User: The target is the biofilm development protein YmgB/AriR from Cyanophyceae.

Target sequence: MRTSPNQSNLTISQIVERIVSSGKLARREHLMLTSAILSDDKISEEERYQINRVFDYLQTGRLKFVD

Starting antibody Fv, numbered sequentially along each chain: VH: QVQLVQSGAEVKKPGASVKVSCKASGYTFTDAYINWVRQAPRQGLEWMGMIGADDGWTRYAQKFKDRVTMTRDTSTSTVYMELSSLRSEDTAVYYCARRPSEYYYNPLDYWGQGTLVTVSS VL: DIVMTQTPLSLSVTPGQPASISCRSSESLLDDYGLTSLYWYLHKPGQPPQLLIYLVSNRASGVPDRFSGSGSGTDFTLKISRVEAEDVGVYYCMQFTQGPITFGGGTKVEIK

Folding the sequences together gives this model.
Amino acid sequence: MRTSPNQSNLTISQIVERIVSSGKLARREHLMLTSAILSDDKISEEERYQINRVFDYLQTGRLKFVD
Amino acid sequence: QVQLVQSGAEVKKPGASVKVSCKASGYTFTDAYINWVRQAPRQGLEWMGMIGADDGWTRYAQKFKDRVTMTRDTSTSTVYMELSSLRSEDTAVYYCARRPSEYYYNPLDYWGQGTLVTVSS
Amino acid sequence: DIVMTQTPLSLSVTPGQPASISCRSSESLLDDYGLTSLYWYLHKPGQPPQLLIYLVSNRASGVPDRFSGSGSGTDFTLKISRVEAEDVGVYYCMQFTQGPITFGGGTKVEIK
Repeated sequence: MRTSPNQSNLTISQIVERIVSSGKLARREHLMLTSAILSDDKISEEERYQINRVFDYLQTGRLKFVD
Repeated sequence: QVQLVQSGAEVKKPGASVKVSCKASGYTFTDAYINWVRQAPRQGLEWMGMIGADDGWTRYAQKFKDRVTMTRDTSTSTVYMELSSLRSEDTAVYYCARRPSEYYYNPLDYWGQGTLVTVSS
Repeated sequence: DIVMTQTPLSLSVTPGQPASISCRSSESLLDDYGLTSLYWYLHKPGQPPQLLIYLVSNRASGVPDRFSGSGSGTDFTLKISRVEAEDVGVYYCMQFTQGPITFGGGTKVEIK
């Protein structure tokens, strides 16, 4: 039987895919991802990779803040 | 083992265009940006722009935005930089350089050999 | 655009002696994520630029430990503890923190 959702990977990945595909980022999402990367010890390597995709898009100018 | 091989030297007249190619090998072509950097004689390095190999997204330095076009062909793992309305001050060595997109802080880690473009009457 | 200013413009060094190159940015390079995307390149005659230092202080693969980088905020330094003949060339700092990539003006290092 499937246990309660362990969605830490899925949640970050879902947020990142929406951000990357839309090209738009809310400031609360930016803060959440920033807080996650700064808590380095508490995220998986896959989560780190996904968060870095957003930061790459921000640095290169591929995303716009919606708020 | 990563290689960026550029097309050969060009001699052009003012007002013409030049198209320089940069063929990548030794990595997954779509996992990086290709940047273009030039160096005019006795000058420093000057960034011209970049292209995302995955979807062809481009960003150009303001100085060049009206004259530069970057494209890529994923089937040949090749990036092209075209500079139009050439002037004598465009005489320079043009480099392509890879920036892996995996992490936002990745450097320009591998560079092509450079392509000399000479613009003279 | 972030302006990168290097000093000195040139440096003539007795072999085996140290060298120090300064790079200053027009605004802080510290990003929201705790990293500083400041890089050093060596451009030797007849070769493309080669990466020496990434993220202020990390040596790229194959770079000798006589090269070291330091700094924070707007003030950065590349040091060569003992200059060798193979270190001749033009050194550039580069930033990719925000906006377009910009390079310093370069510092030419020669052996005297």

Advisor: All structures and outcomes here come from comparing computed predictions, not from measurements.

User: The first round is heavy D55E in CDR-H2, where the aspartate forms a salt bridge with target R62. How does it compare with the start?

Advisor: It probably performs far worse, with no reliable pose predicted. Glutamate keeps the charge, so its extra length may be the problem.

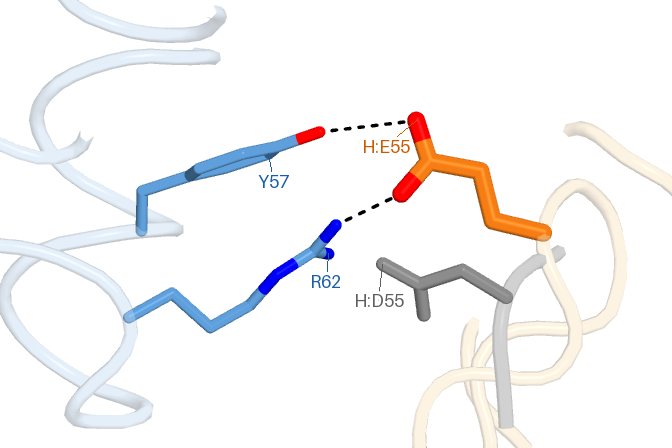
Heavy D55E beside target Y57 and R62, with the old side chain gray, the new one orange and target residues blue. Each close-up shows one of several predicted models, with close polar atoms joined by dashes; the text goes by what most predictions agree on, which may be fewer bonds.

User: In CDR-H2, heavy M50 rests against target T60, while heavy D54 grazes target Y57 and R62. Should M50T/D54Y help?

Advisor: No, expect a large decline and an uncertain pose. Threonine may fall short of T60, or tyrosine may crowd the loop.

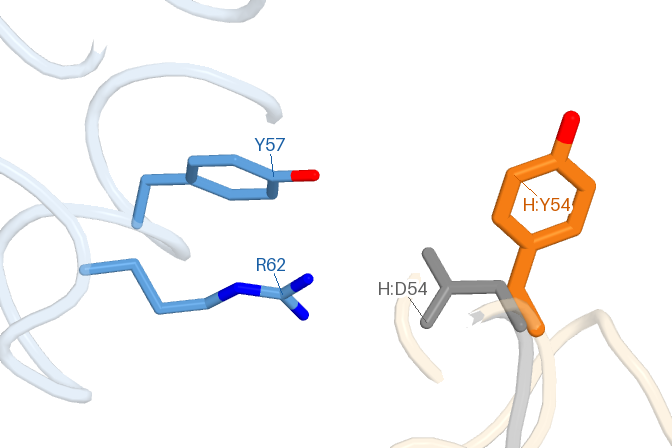
Heavy D54Y, overlaid on the earlier pose, near target Y57 and R62.

User: What's the likely effect of heavy W57Q? This CDR-H2 tryptophan lies against target T60, G61 and R62.

Advisor: Likely a large loss in binding. The variant has no settled placement, perhaps because glutamine cannot replace the broad ring covering this helix end.

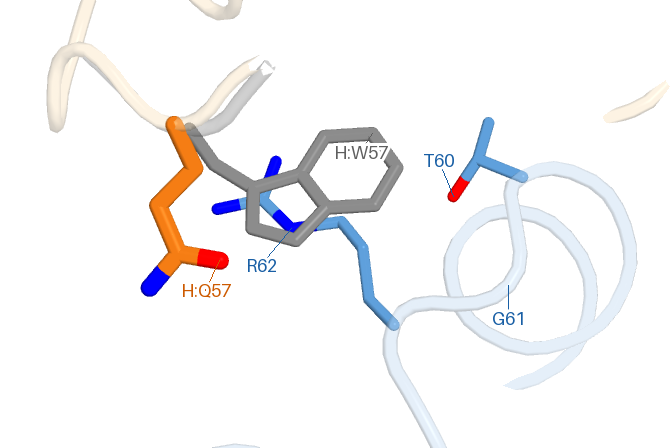
Heavy W57Q on the earlier pose, with target T60, G61 and R62.

User: Evaluate heavy D54I/light Y33F. Heavy D54 skims the target; light Y33, in CDR-L1, hydrogen-bonds to target H30 and contacts T34 and F55.

Advisor: It probably underperforms the start, and its pose is unclear. Phenylalanine lacks the hydroxyl that bonds to H30, though the isoleucine could also contribute.

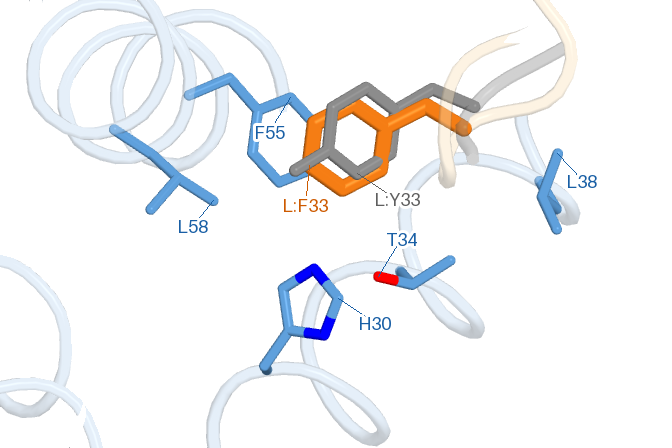
Light Y33F with target H30, T34 and F55.

User: Would heavy Y104I/light F96I improve things? Heavy Y104 (CDR-H3) leans on target F55 and D56, light F96 (CDR-L3) on target Q59, and both backbones hydrogen-bond to Q59.

Advisor: No, expect a steep decline, without a dependable pose. Branched isoleucines may fit poorly where flat rings sat, but either mutation could be responsible.

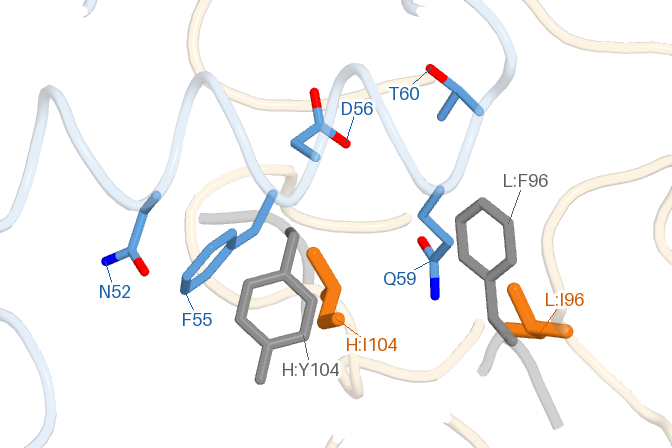
Heavy Y104I and light F96I around target F55, D56 and Q59.

User: Heavy Y33, in CDR-H1, hydrogen-bonds to target D56 and R62 and touches T60. What would Y33R do?

Advisor: Likely a large loss in binding. No convincing complex emerges; a positive charge may be unwelcome beside R62, and the ring is gone.

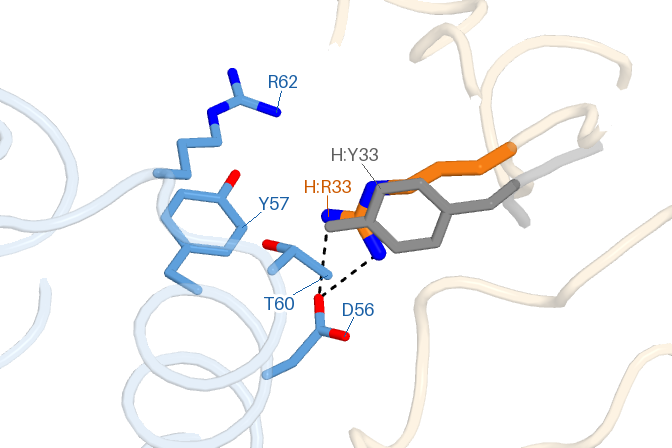
Heavy Y33R with target D56, T60 and R62.

User: How does heavy G52D/light F96H compare? Heavy G52, in CDR-H2, has no stable contact, while light F96 sits against target Q59.

Advisor: It probably outperforms the start and becomes the best design so far. Heavy D52 forms a salt bridge with target R62, and light H96 adds a side-chain hydrogen bond to Q59 while keeping the old contacts. These polar pairings may outweigh the hydrogen bonds lost from heavy Y33 to R62 and heavy R99 to Q59. Neither mutation can be credited alone, and both carry forward.

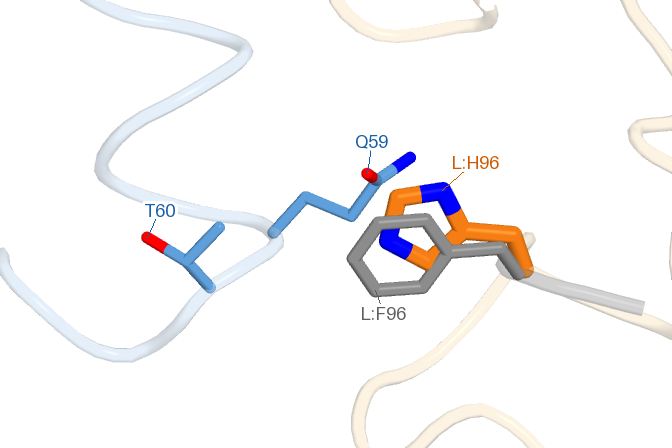
Light F96H beside target Q59 and T60.

User: Heavy Y33 now hydrogen-bonds to target D56 and nestles against D56 and T60. Should we expect Y33L to help?

Advisor: No, expect a large decline and no trustworthy pose. Leucine is hydrophobic but offers neither ring nor hydroxyl, which this spot may need.

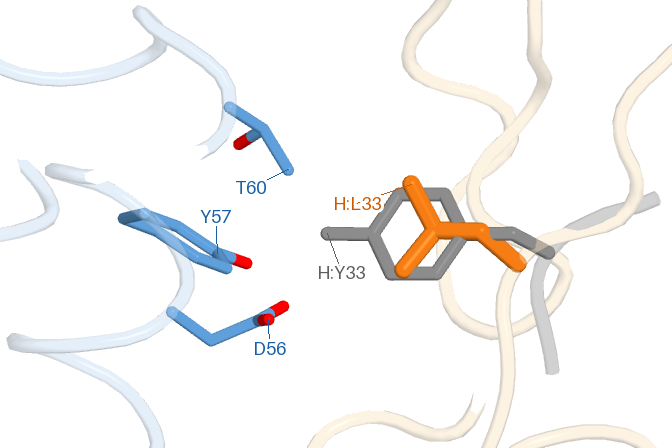
Heavy Y33L with target D56, Y57 and T60.

User: And heavy Y33R on this design, replacing those same contacts?

Advisor: Likely a large loss in binding again, with the pose unresolved. Arginine could in principle pair with target D56, so tyrosine's shape seems to matter as well as its polarity.

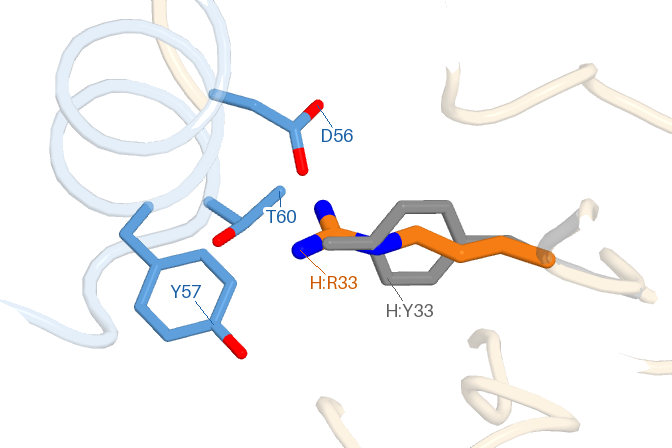
Heavy Y33R, overlaid on the earlier pose, near target D56 and T60.

User: Evaluate heavy Y104F/light T97S. Heavy Y104 contacts target F55 and D56, with its backbone bonded to N52; light T97, in CDR-L3, brushes target Q59.

Advisor: It probably falls far below the best design so far, with no firm placement. The earlier contacts don't explain why such conservative mutations cost so much.

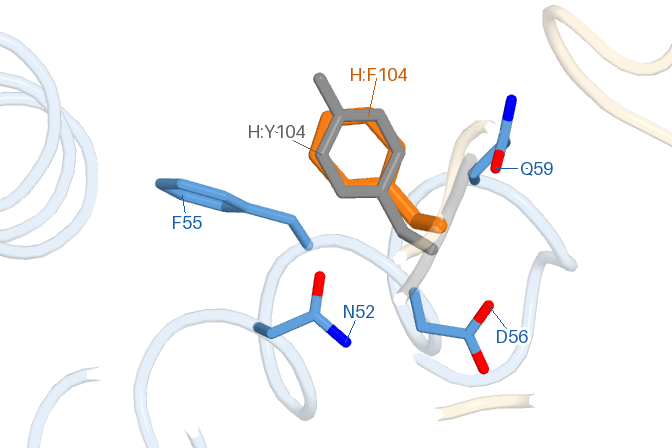
Heavy Y104F among target N52, F55, D56 and Q59.

User: Would heavy D55N/Y104L be an improvement? These residues hold target R62 and the F55 and D56 patch, respectively.

Advisor: No, expect a sharp decline and a doubtful pose. Asparagine removes the salt bridge's negative charge and leucine removes the ring; either may be costly.

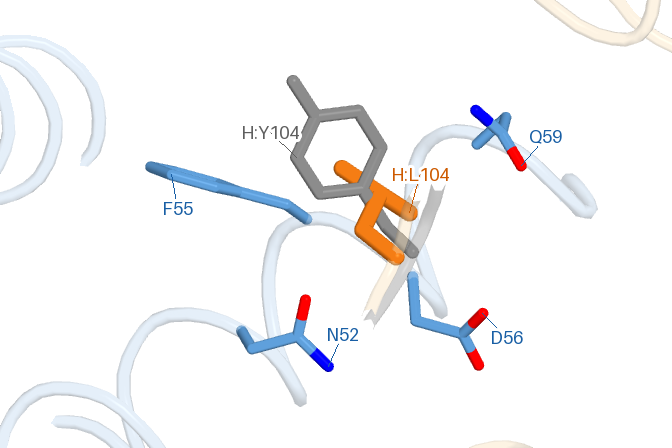
Heavy Y104L on the earlier pose, with target N52, F55 and D56.

User: What about heavy D55E/light T97N, changing the bridge to target R62 and the glancing contact with target Q59?

Advisor: Likely a large loss in binding, with no clear docking. Heavy D55E fared badly alone, so it may be enough to explain this round.

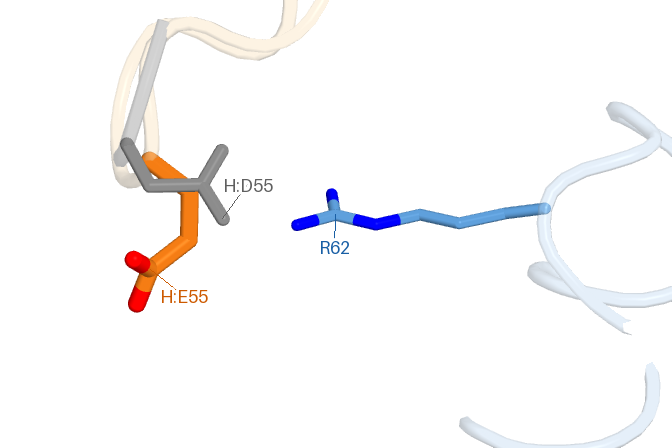
Heavy D55E, overlaid on the earlier pose, beside target R62.

User: Evaluate light Y33N/S37M in CDR-L1. Light Y33 touches target H30, T34 and F55, hydrogen-bonding to H30; light S37 has no lasting contact.

Advisor: It probably outperforms the best design so far, and both mutations carry forward. Light N33 hydrogen-bonds to H30 and T34 and still meets F55, while light M37 reaches target Q59. Light H96 loses its side-chain bond to Q59, and heavy R59 comes near the like-charged target K64. The compact polar group and added packing may compensate, though their contributions cannot be separated.

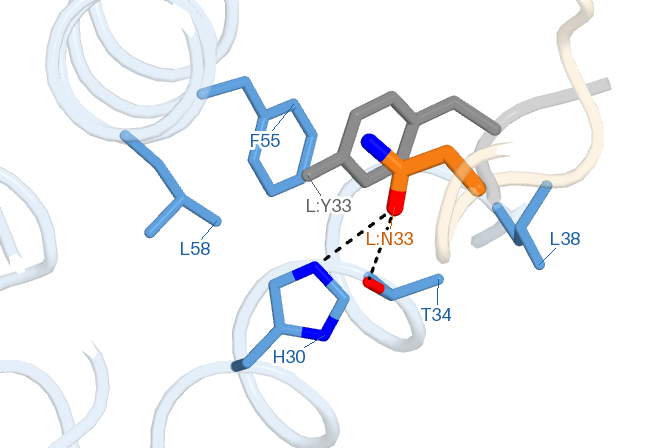
Light Y33N with target H30, T34 and F55.

User: Should heavy Y104K/light N33L help? Heavy Y104 lies along target N52, F55 and D56, and light N33 bonds to target H30 and T34.

Advisor: No, expect a large decline, with no credible pose. Leucine cannot make those hydrogen bonds, and lysine probably substitutes poorly for a ring.

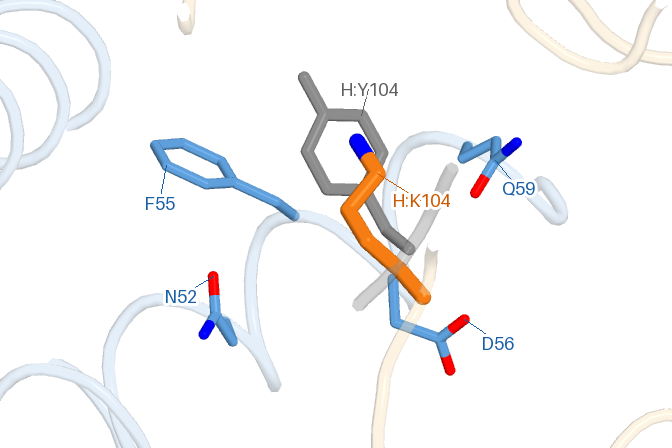
Heavy Y104K among target N52, F55, D56 and Q59.

User: What's the likely effect of light D31N? This CDR-L1 aspartate makes no consistent target contact.

Advisor: Likely a gain in binding, so it is kept. Light N31 makes no consistent contact either, and hydrogen bonds disappear from light N33 to target T34 and from the light H96 backbone to target Q59. The mutation removes a negative charge, but the contacts don't explain the gain.

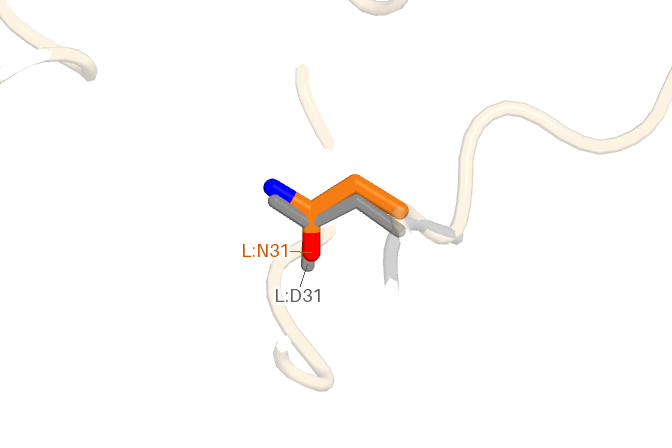
Light D31N, with no target residue close enough to draw.

User: Which design is best overall?

Advisor: The one combining heavy G52D with light D31N/Y33N/S37M/F96H. It is predicted to be far better than the start, with a confidently modelled interface.

Its sequence: VH: QVQLVQSGAEVKKPGASVKVSCKASGYTFTDAYINWVRQAPRQGLEWMGMIDADDGWTRYAQKFKDRVTMTRDTSTSTVYMELSSLRSEDTAVYYCARRPSEYYYNPLDYWGQGTLVTVSS VL: DIVMTQTPLSLSVTPGQPASISCRSSESLLNDNGLTMLYWYLHKPGQPPQLLIYLVSNRASGVPDRFSGSGSGTDFTLKISRVEAEDVGVYYCMQHTQGPITFGGGTKVEIK

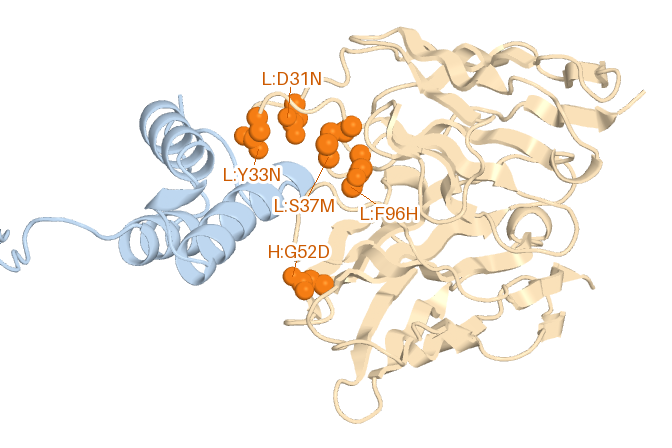
The final complex, with the target pale blue, the binder pale orange and side chains that differ from the start as orange spheres.

User: What does this target want from a binder?

Advisor: The predictions favor short acidic side chains at heavy 52 and 55, both pairing with target R62, and heavy M50 and W57 covering target T60. Target D56 takes a hydrogen bond from heavy Y33 and a salt bridge from heavy R99, while heavy Y104 lies along the helix at target N52, F55 and D56.

On the light chain, they favor a hydrogen-bonding side chain at 33 facing target H30, histidine at 96 by target Q59 and methionine at 37, though these were only changed in pairs. Neutral asparagine is preferred to aspartate at light 31, beside light D32, which pairs with target R27.

They argue against lengthening heavy D55 or giving up the rings of heavy Y33 and W57. Heavy Y104 also looks best left alone, although every replacement came with another mutation.